# A helical minibinder on the strands and loops of a cupin

An arginine on a loop of the target, a cupin type-2 domain-containing protein, marked the binding site, where it met a tyrosine, an asparagine and a serine from the first helix of a 67-residue minibinder. All structures and binding effects described here were computed rather than measured, so they may not hold in reality.

Target sequence: MIVKKVAEEPLYENPHGVEAVNLYSHPNAVIIRLTLKPGESLRRHETPTDVAFYVLEGKGVVLIGDEKKEVEKDTLIESPADIVHCWYNESNEILRVLVIKAPKPTKPSNFLEPRKQ

Starting binder: GKREVERRIREVKKKYNTASVEFEFVEDTEDVRSPDARFKMESLFRIVKVTKEELKILRRILAILNQ

Predicted structure:
């Protein structure tokens, strides 16, 4: 049995614009927990594999391609491969999102600016 | 001049995006607890940080030149 506690996983600086904790990295899936403080946004990018987002805590605005929607705790959002996505925390509370990439990417993503003013 | 600043912005933006892409690829595909992965990620993030600051400066210069 392999058990991982988020508090025991390494924190590191990253280009995403938000806190990311890598929880699982295997050929069949990558699982990451994102934490967005009030006012933060996830940098816009495309992934080469299908992604599912699951809101663990709080509420946020998610953009998938040209679609934009406010979503809350206990909501799953599908983000197809090669479609731009990003997240915004426009609330006064913490937003936590589980990111599941399935399968593990075998080629790099494309990055765009995660926030525009 | 203005044309040279615009060219430099394109060059630095490419470096910024490339380093970001490579960072995420290491993050997704390697064990982030390993010293080798952490070294790669730290090196790539240093490039991200420097290029982001350079872009900030260049964009301010371009804004002045467009006055």

From that arginine, Arg43, binder helix 1 ran past target Pro15 and His16 toward Lys101 and the loop beyond it. Helix 2 covered target Tyr12 through Pro15. Each candidate carried changes to the binder and was compared with the reference, the best design up to that point.

## Helix 1 between target Lys101 and Glu113

D28S lowered computed binding. Binder Asp28 had rested against target Pro105 and formed a salt bridge with Lys101. Serine cannot supply that charge, but the candidate could not be placed reliably on the target, so the cause was uncertain.

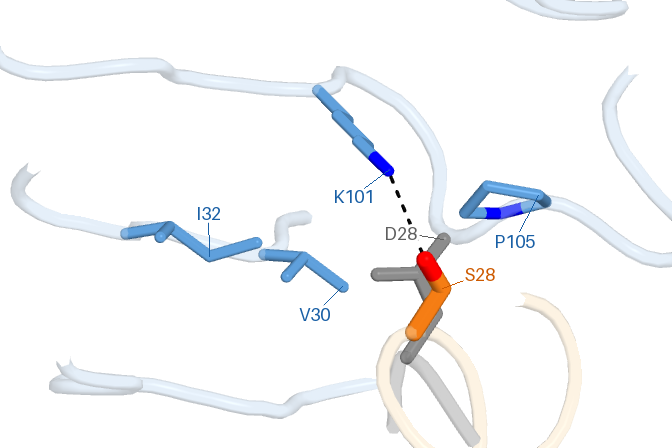
D28S near target Val30, Ile32, Lys101 and Pro105, with the old side chain gray, the new one orange and target residues blue. Dashes in these pictures mark polar contacts in a single prediction; some don't hold up in repeat predictions, and the text doesn't count them.

With K13R/F25Y/D28S, computed binding also went down. Binder Lys13 had lacked a steady partner, while Phe25 had lain along target Thr106, Lys107 and Pro108. Arginine and tyrosine preserved the charge and the ring, yet no dependable arrangement emerged, as with D28S alone.

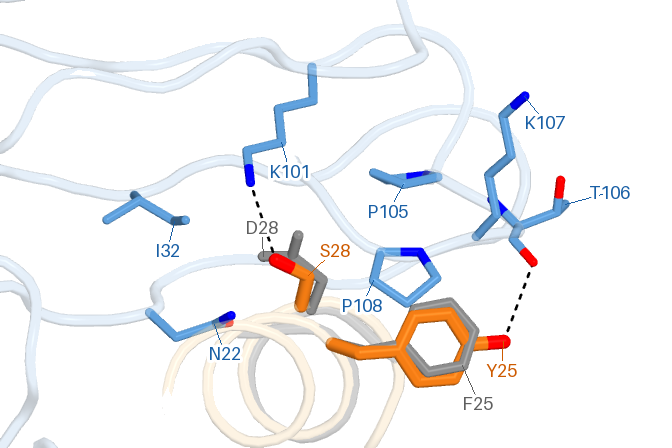
D28S and F25Y among target Asn22, Ile32, Lys101 and Pro105 through Pro108.

K13R by itself left computed binding about the same. The binder's new arginine reached target Glu113 and formed a salt bridge. Surface ion pairs must compete with water, which may be why this one brought no clear gain. The starting design remained the reference.

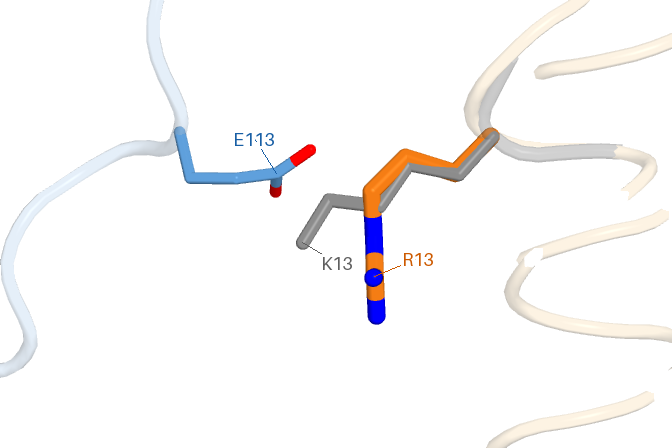
K13R beside target Glu113.

## The target loop at Pro108 and the face of helix 2

F25Y/R33K/F45L raised computed binding and became the reference. Binder Tyr25 kept a ring against target Lys107 and Pro108. In the binder's loop, Lys33 retained the salt bridge to target Glu9 and the contact with Pro10, without Arg33's close approach to the like-charged target Lys4. On helix 2, Leu45 touched only target Glu13, where phenylalanine had also covered Asn14 and Pro15.

Elsewhere, binder Lys49 gained a salt bridge to target Glu13, and binder Glu27 met target Ile32. Binder Glu24 traded its bonds to target His45 and Lys101 for a hydrogen bond to His16. Better charge matching may have helped, but no single change could be credited.

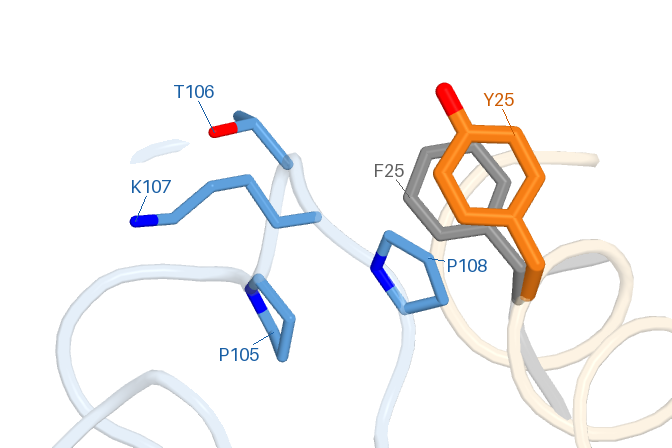
F25Y against target Pro105, Thr106, Lys107 and Pro108.

V21G sent computed binding up again and was carried forward. Valine on helix 1 had pressed against target Pro108 and Phe111, whereas glycine only grazed them and Ser109. Binder Thr29 now met target Lys104, and binder Arg59 paired with target Glu113. Glycine usually costs a helix some stability, but removing the side chain may have let the target loop settle more comfortably.

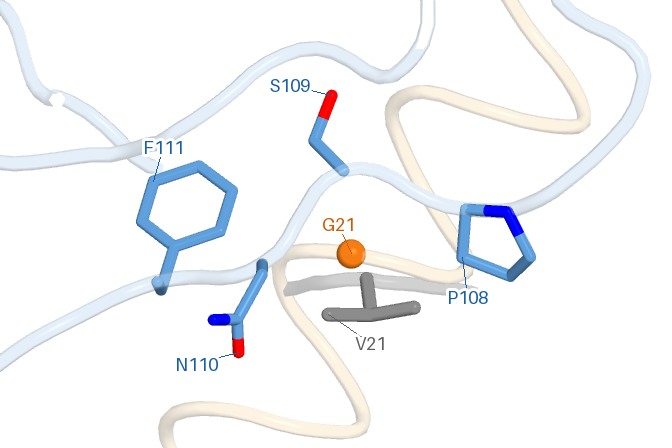
V21G beside target Pro108, Ser109, Asn110 and Phe111.

After V48L on helix 2, computed binding fell. Both side chains touched target Pro15, so the differences lay elsewhere. Binder Tyr16 lost a hydrogen bond to target Arg43, binder Glu27 left target Ile32, and binder Val32 moved from target Asn22 to Tyr12. The longer leucine may have nudged the binder out of position.

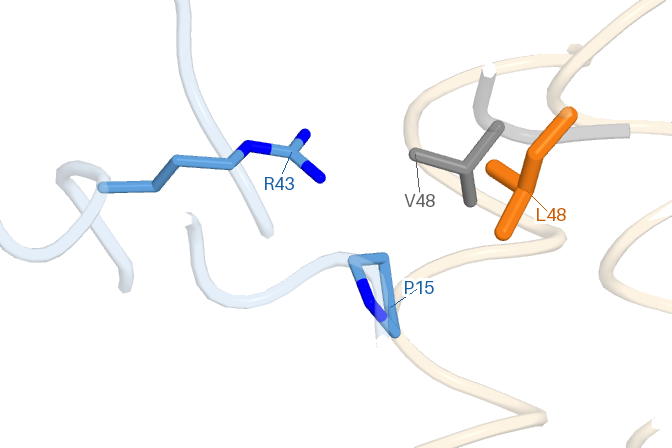
V48L near target Pro15 and Arg43.

## Target Lys101 and the outlying positions of helix 2

K13R/D28S/D36S drove computed binding far down. In the reference, binder Lys13 touched target Glu113, and binder Asp28 paired with target Lys101 beside Val30 and Pro105. Asp36 on helix 2 had no lasting contact with the target. The candidate's position was too uncertain to show what replaced these interactions.

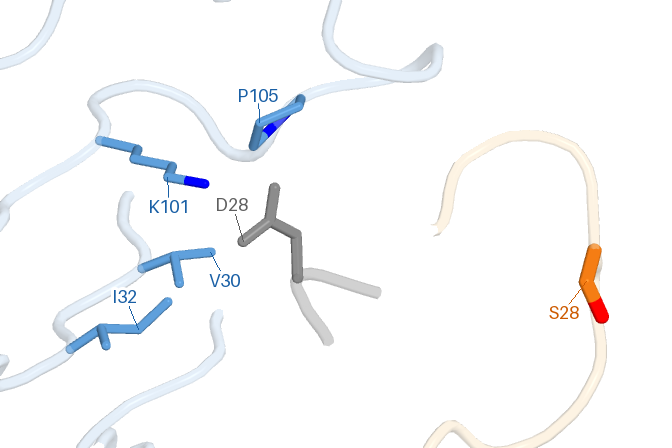
D28S laid onto the reference's pose, with target Val30, Ile32, Lys101 and Pro105.

For K13R/D28S/S43A, the drop in computed binding was also large. Ser43 on helix 2 had no steady target partner, and alanine generally suits a helix. The charge facing target Lys101 was again removed, but without a trustworthy complex the size of the loss went unexplained.

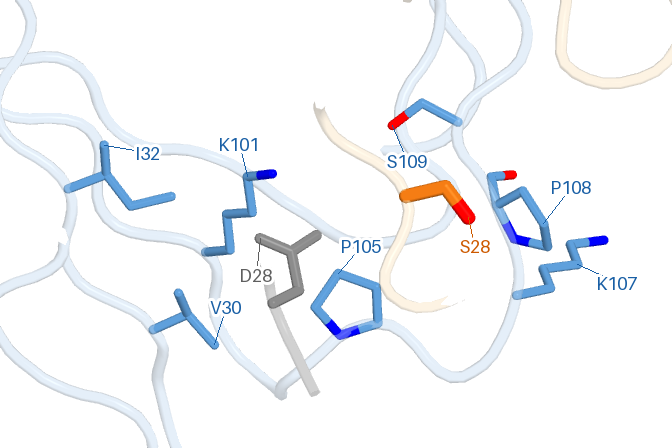
D28S laid onto the reference's pose, with target Val30, Ile32, Lys101, Pro105 and Lys107 through Ser109.

## Around target Pro15 and His16

N17R/F23H/L45H cut computed binding sharply. Binder Asn17 had hydrogen-bonded to target Arg43, binder Phe23 had covered target Tyr12, Asn14 and Pro15, and binder Leu45 had touched target Glu13. No reliable placement was found. Plausibly, the new arginine repelled target Arg43, while the more polar histidines were poor substitutes for hydrophobic side chains.

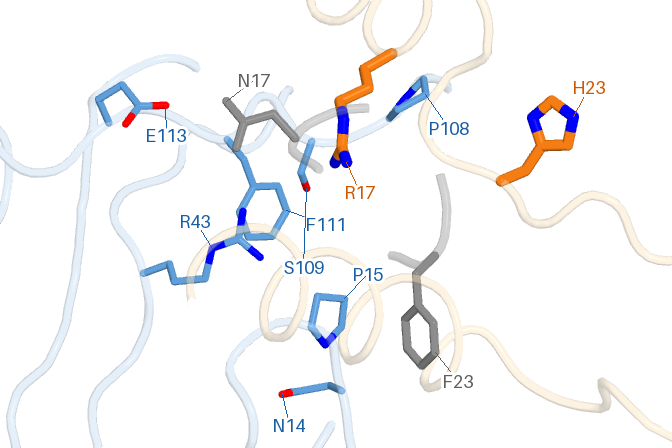
F23H and N17R laid onto the reference's pose, near target Asn14, Pro15, Arg43, Phe111 and Glu113.

With K13D/Y16E/E24Y, computed binding went down steeply. Binder Glu16 formed a salt bridge with target Arg43, but binder Asp13 put a negative charge beside target Glu113. Binder Glu24 had hydrogen-bonded to target His16 and Ser109; tyrosine instead bonded to target Asn14 and the His16 backbone. Helix 2 gained contacts around target Pro15, while binder Ser20 lost its bond to target Arg43. Repulsion and a disturbed polar network may have outweighed the additions.

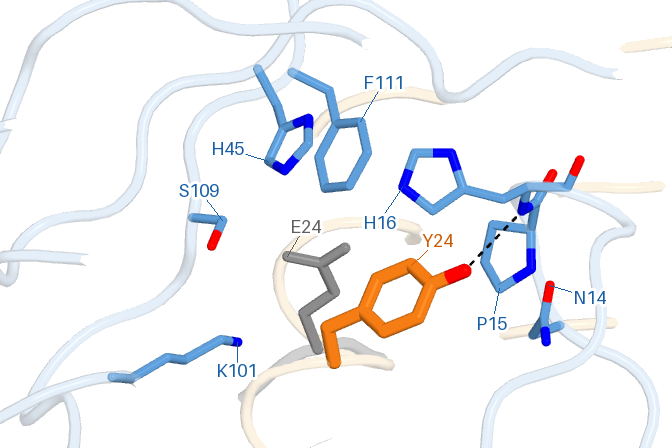
E24Y among target Asn14, Pro15, His16, His45, Lys101, Ser109 and Phe111.

## Helix 1 along target Lys101 to Ser109

T29E reduced computed binding. Binder Thr29 had leaned on target Lys104, while glutamate only skimmed Lys104, Pro105 and Thr106. An acid near a lysine might be expected to pair with it, but no salt bridge appeared. The compact threonine probably fitted better.

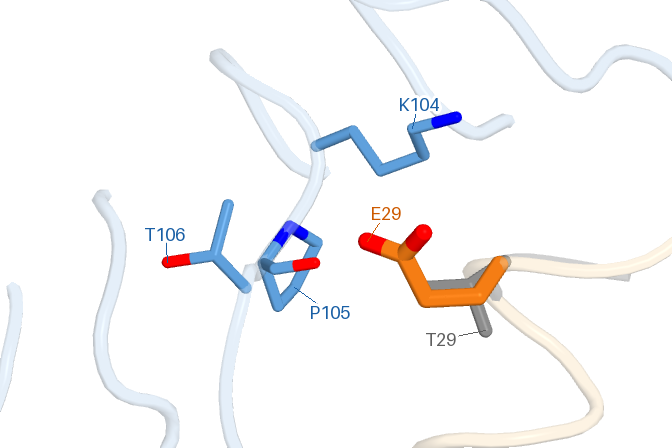
T29E beside target Lys104, Pro105 and Thr106.

F23M/E24Y/Y25F brought a large fall in computed binding. Binder Met23 lacked phenylalanine's contact with target Tyr12. Binder Tyr24 spread over target Pro15, His16 and His45, keeping a hydrogen bond to His16 but losing the one to Ser109. Binder Phe25 stayed on the target loop without Tyr25's bond to the Thr106 backbone. Binder Ser20 and Thr29 also slipped off target Pro15 and Lys104, respectively, suggesting that the helix sat less snugly.

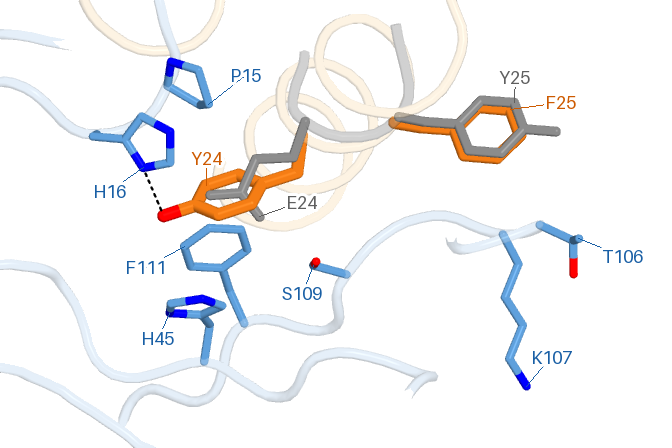
E24Y and Y25F with target Pro15, His16, His45, Thr106, Lys107, Ser109 and Phe111.

K13R/D28S/E53A moved computed binding up, and this candidate became the reference. Binder Arg13 added a salt bridge to target Glu113. Binder Ser28 replaced aspartate's salt bridge to target Lys101 with a hydrogen bond, while preserving the backbone hydrogen bond to target Ser25 and the contacts with Val30 and Pro105.

Position 53 on helix 2 had no steady target contact before or after. The same K13R/D28S pair had fared far worse alongside D36S or S43A, so the accompanying change mattered in a way the contacts did not explain.

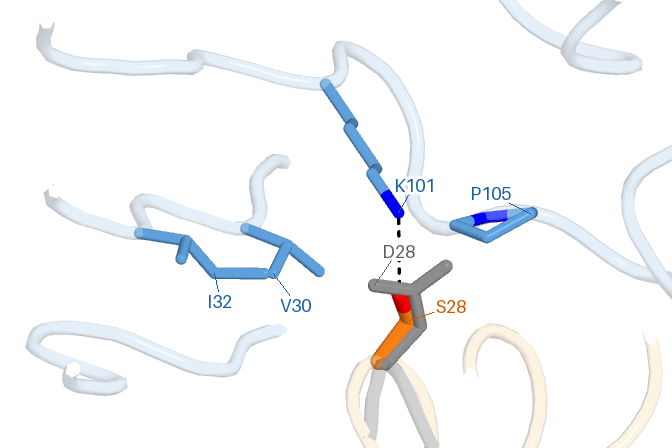
D28S with target Val30, Ile32, Lys101 and Pro105.

Under E22Y/Y25N/V48S, computed binding dropped a long way. Binder Glu22 had only brushed target Pro108, but binder Tyr25 had covered target Thr106 through Pro108, and binder Val48 had sat on target Pro15. The new contacts could not be established. Small polar side chains probably gave up useful hydrophobic packing against the proline rings.

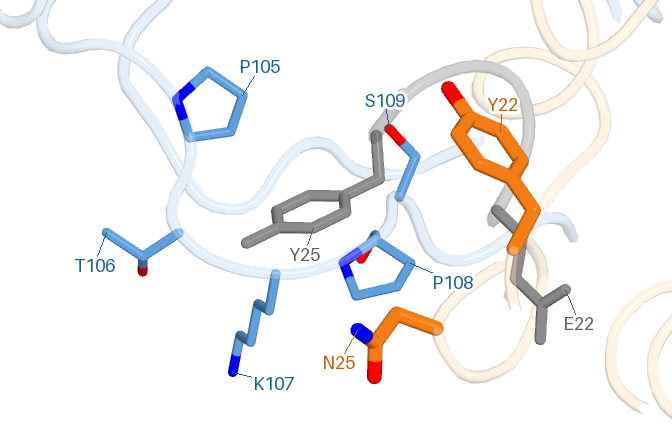
Y25N and E22Y laid onto the reference's pose, along target Pro105 through Ser109.

## Helix 1 at target Arg43

Y16D alone took computed binding far down. The ring of binder Tyr16 had lain against target Arg43, and with aspartate the binder found no convincing position. An aromatic ring offers arginine a broad surface, which a short acid apparently could not replace despite its complementary charge.

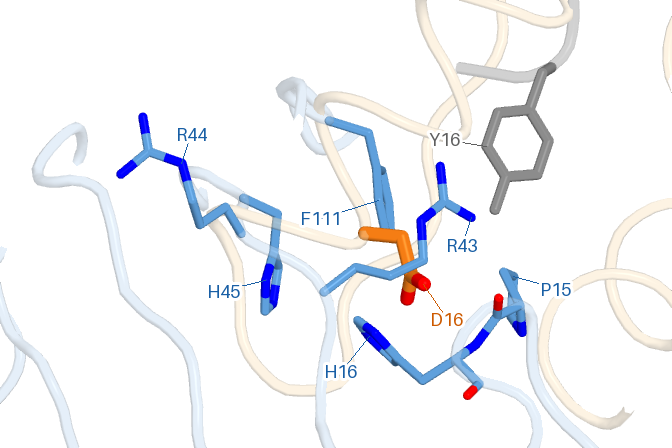
Y16D laid onto the reference's pose, near target Pro15, His16, Arg43, Arg44, His45 and Phe111.

Y16E/N17Y/S20Q likewise lowered computed binding greatly. Binder Glu16 made a salt bridge to target Arg43. Binder Tyr17 lay across target Arg43 and Phe111 through Glu113, but lacked Asn17's hydrogen bonds to Arg43, Glu113 and the Phe111 backbone. Binder Gln20 kept serine's contacts and added a bond to target His16, while binder Glu24 lost its own bond there and paired with target Lys101. These new interactions seemingly did not repay the loss of the original ring and hydrogen bonds.

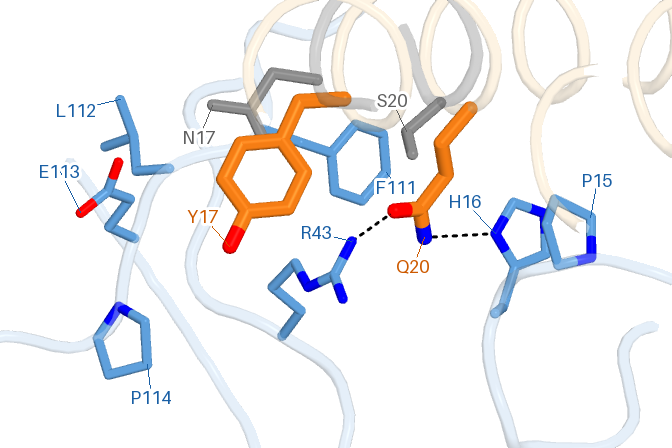
N17Y and S20Q among target Pro15, His16, Arg43 and Phe111 through Pro114.

R13K/Y16R/K33R produced a steep decline in computed binding. Binder Arg13 and Lys33, which had paired with target Glu113 and Glu9, reverted to their starting residues, and a positive charge replaced the ring beside target Arg43. Repulsion there was a plausible cause, although the complex was too uncertain to confirm it.

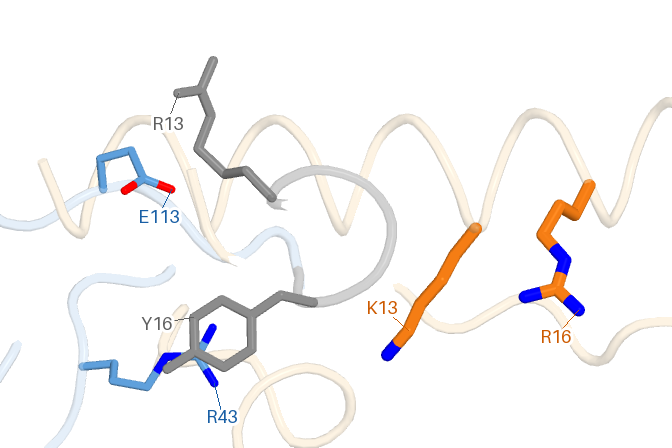
Y16R and R13K laid onto the reference's pose, with target Arg43 and Glu113.

## The whole interface

The best design came from the K13R/D28S/E53A candidate. In total it carried K13R/V21G/F25Y/D28S/R33K/F45L/E53A, its computed binding was far above that of the start, and its interface was predicted with confidence.

Final binder: GKREVERRIREVRKKYNTASGEFEYVESTEDVKSPDARFKMESLLRIVKVTKAELKILRRILAILNQ

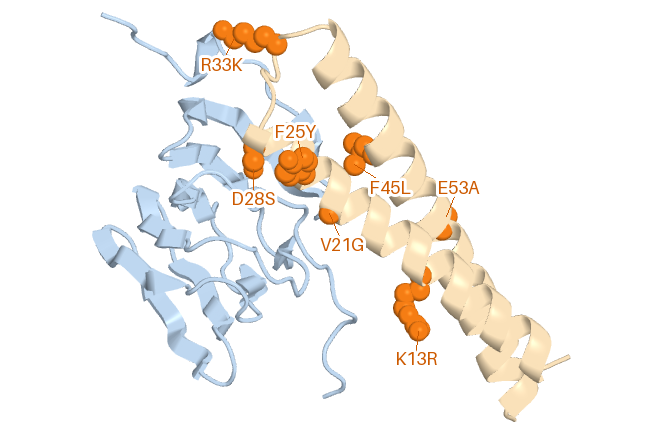
The final complex, with the target pale blue, the binder pale orange and side chains that differ from the start as orange spheres.

The predictions favored an interface carried mainly by helix 1. At target Arg43, they preferred an aromatic ring at binder position 16, supported by the small hydrogen-bonding Asn17 and Ser20. Glycine beat valine at position 21, facing the target's Pro108 loop, and compact side chains did better at binder Thr29 and Val48.

Other preferences rested on grouped changes and were less certain. The favored binder had rings at position 23, against target Tyr12 and Pro15, and at position 25, against target Pro108. Between them, its Glu24 bonded to target His16 and Ser109. Its basic residues at 13, 33, 49 and 59 faced target glutamates. Serine at binder position 28 was favored in only one combination, so it offered no general replacement for aspartate beside target Lys101.

Computed binding went down in every candidate with a charge at binder position 16, a bulkier residue at 17, 20, 24 or 48, or no aromatic ring at 23 or 25. Overall, the predictions favored keeping close-fitting rings and short polar side chains over trading them for extra bulk or a possible salt bridge.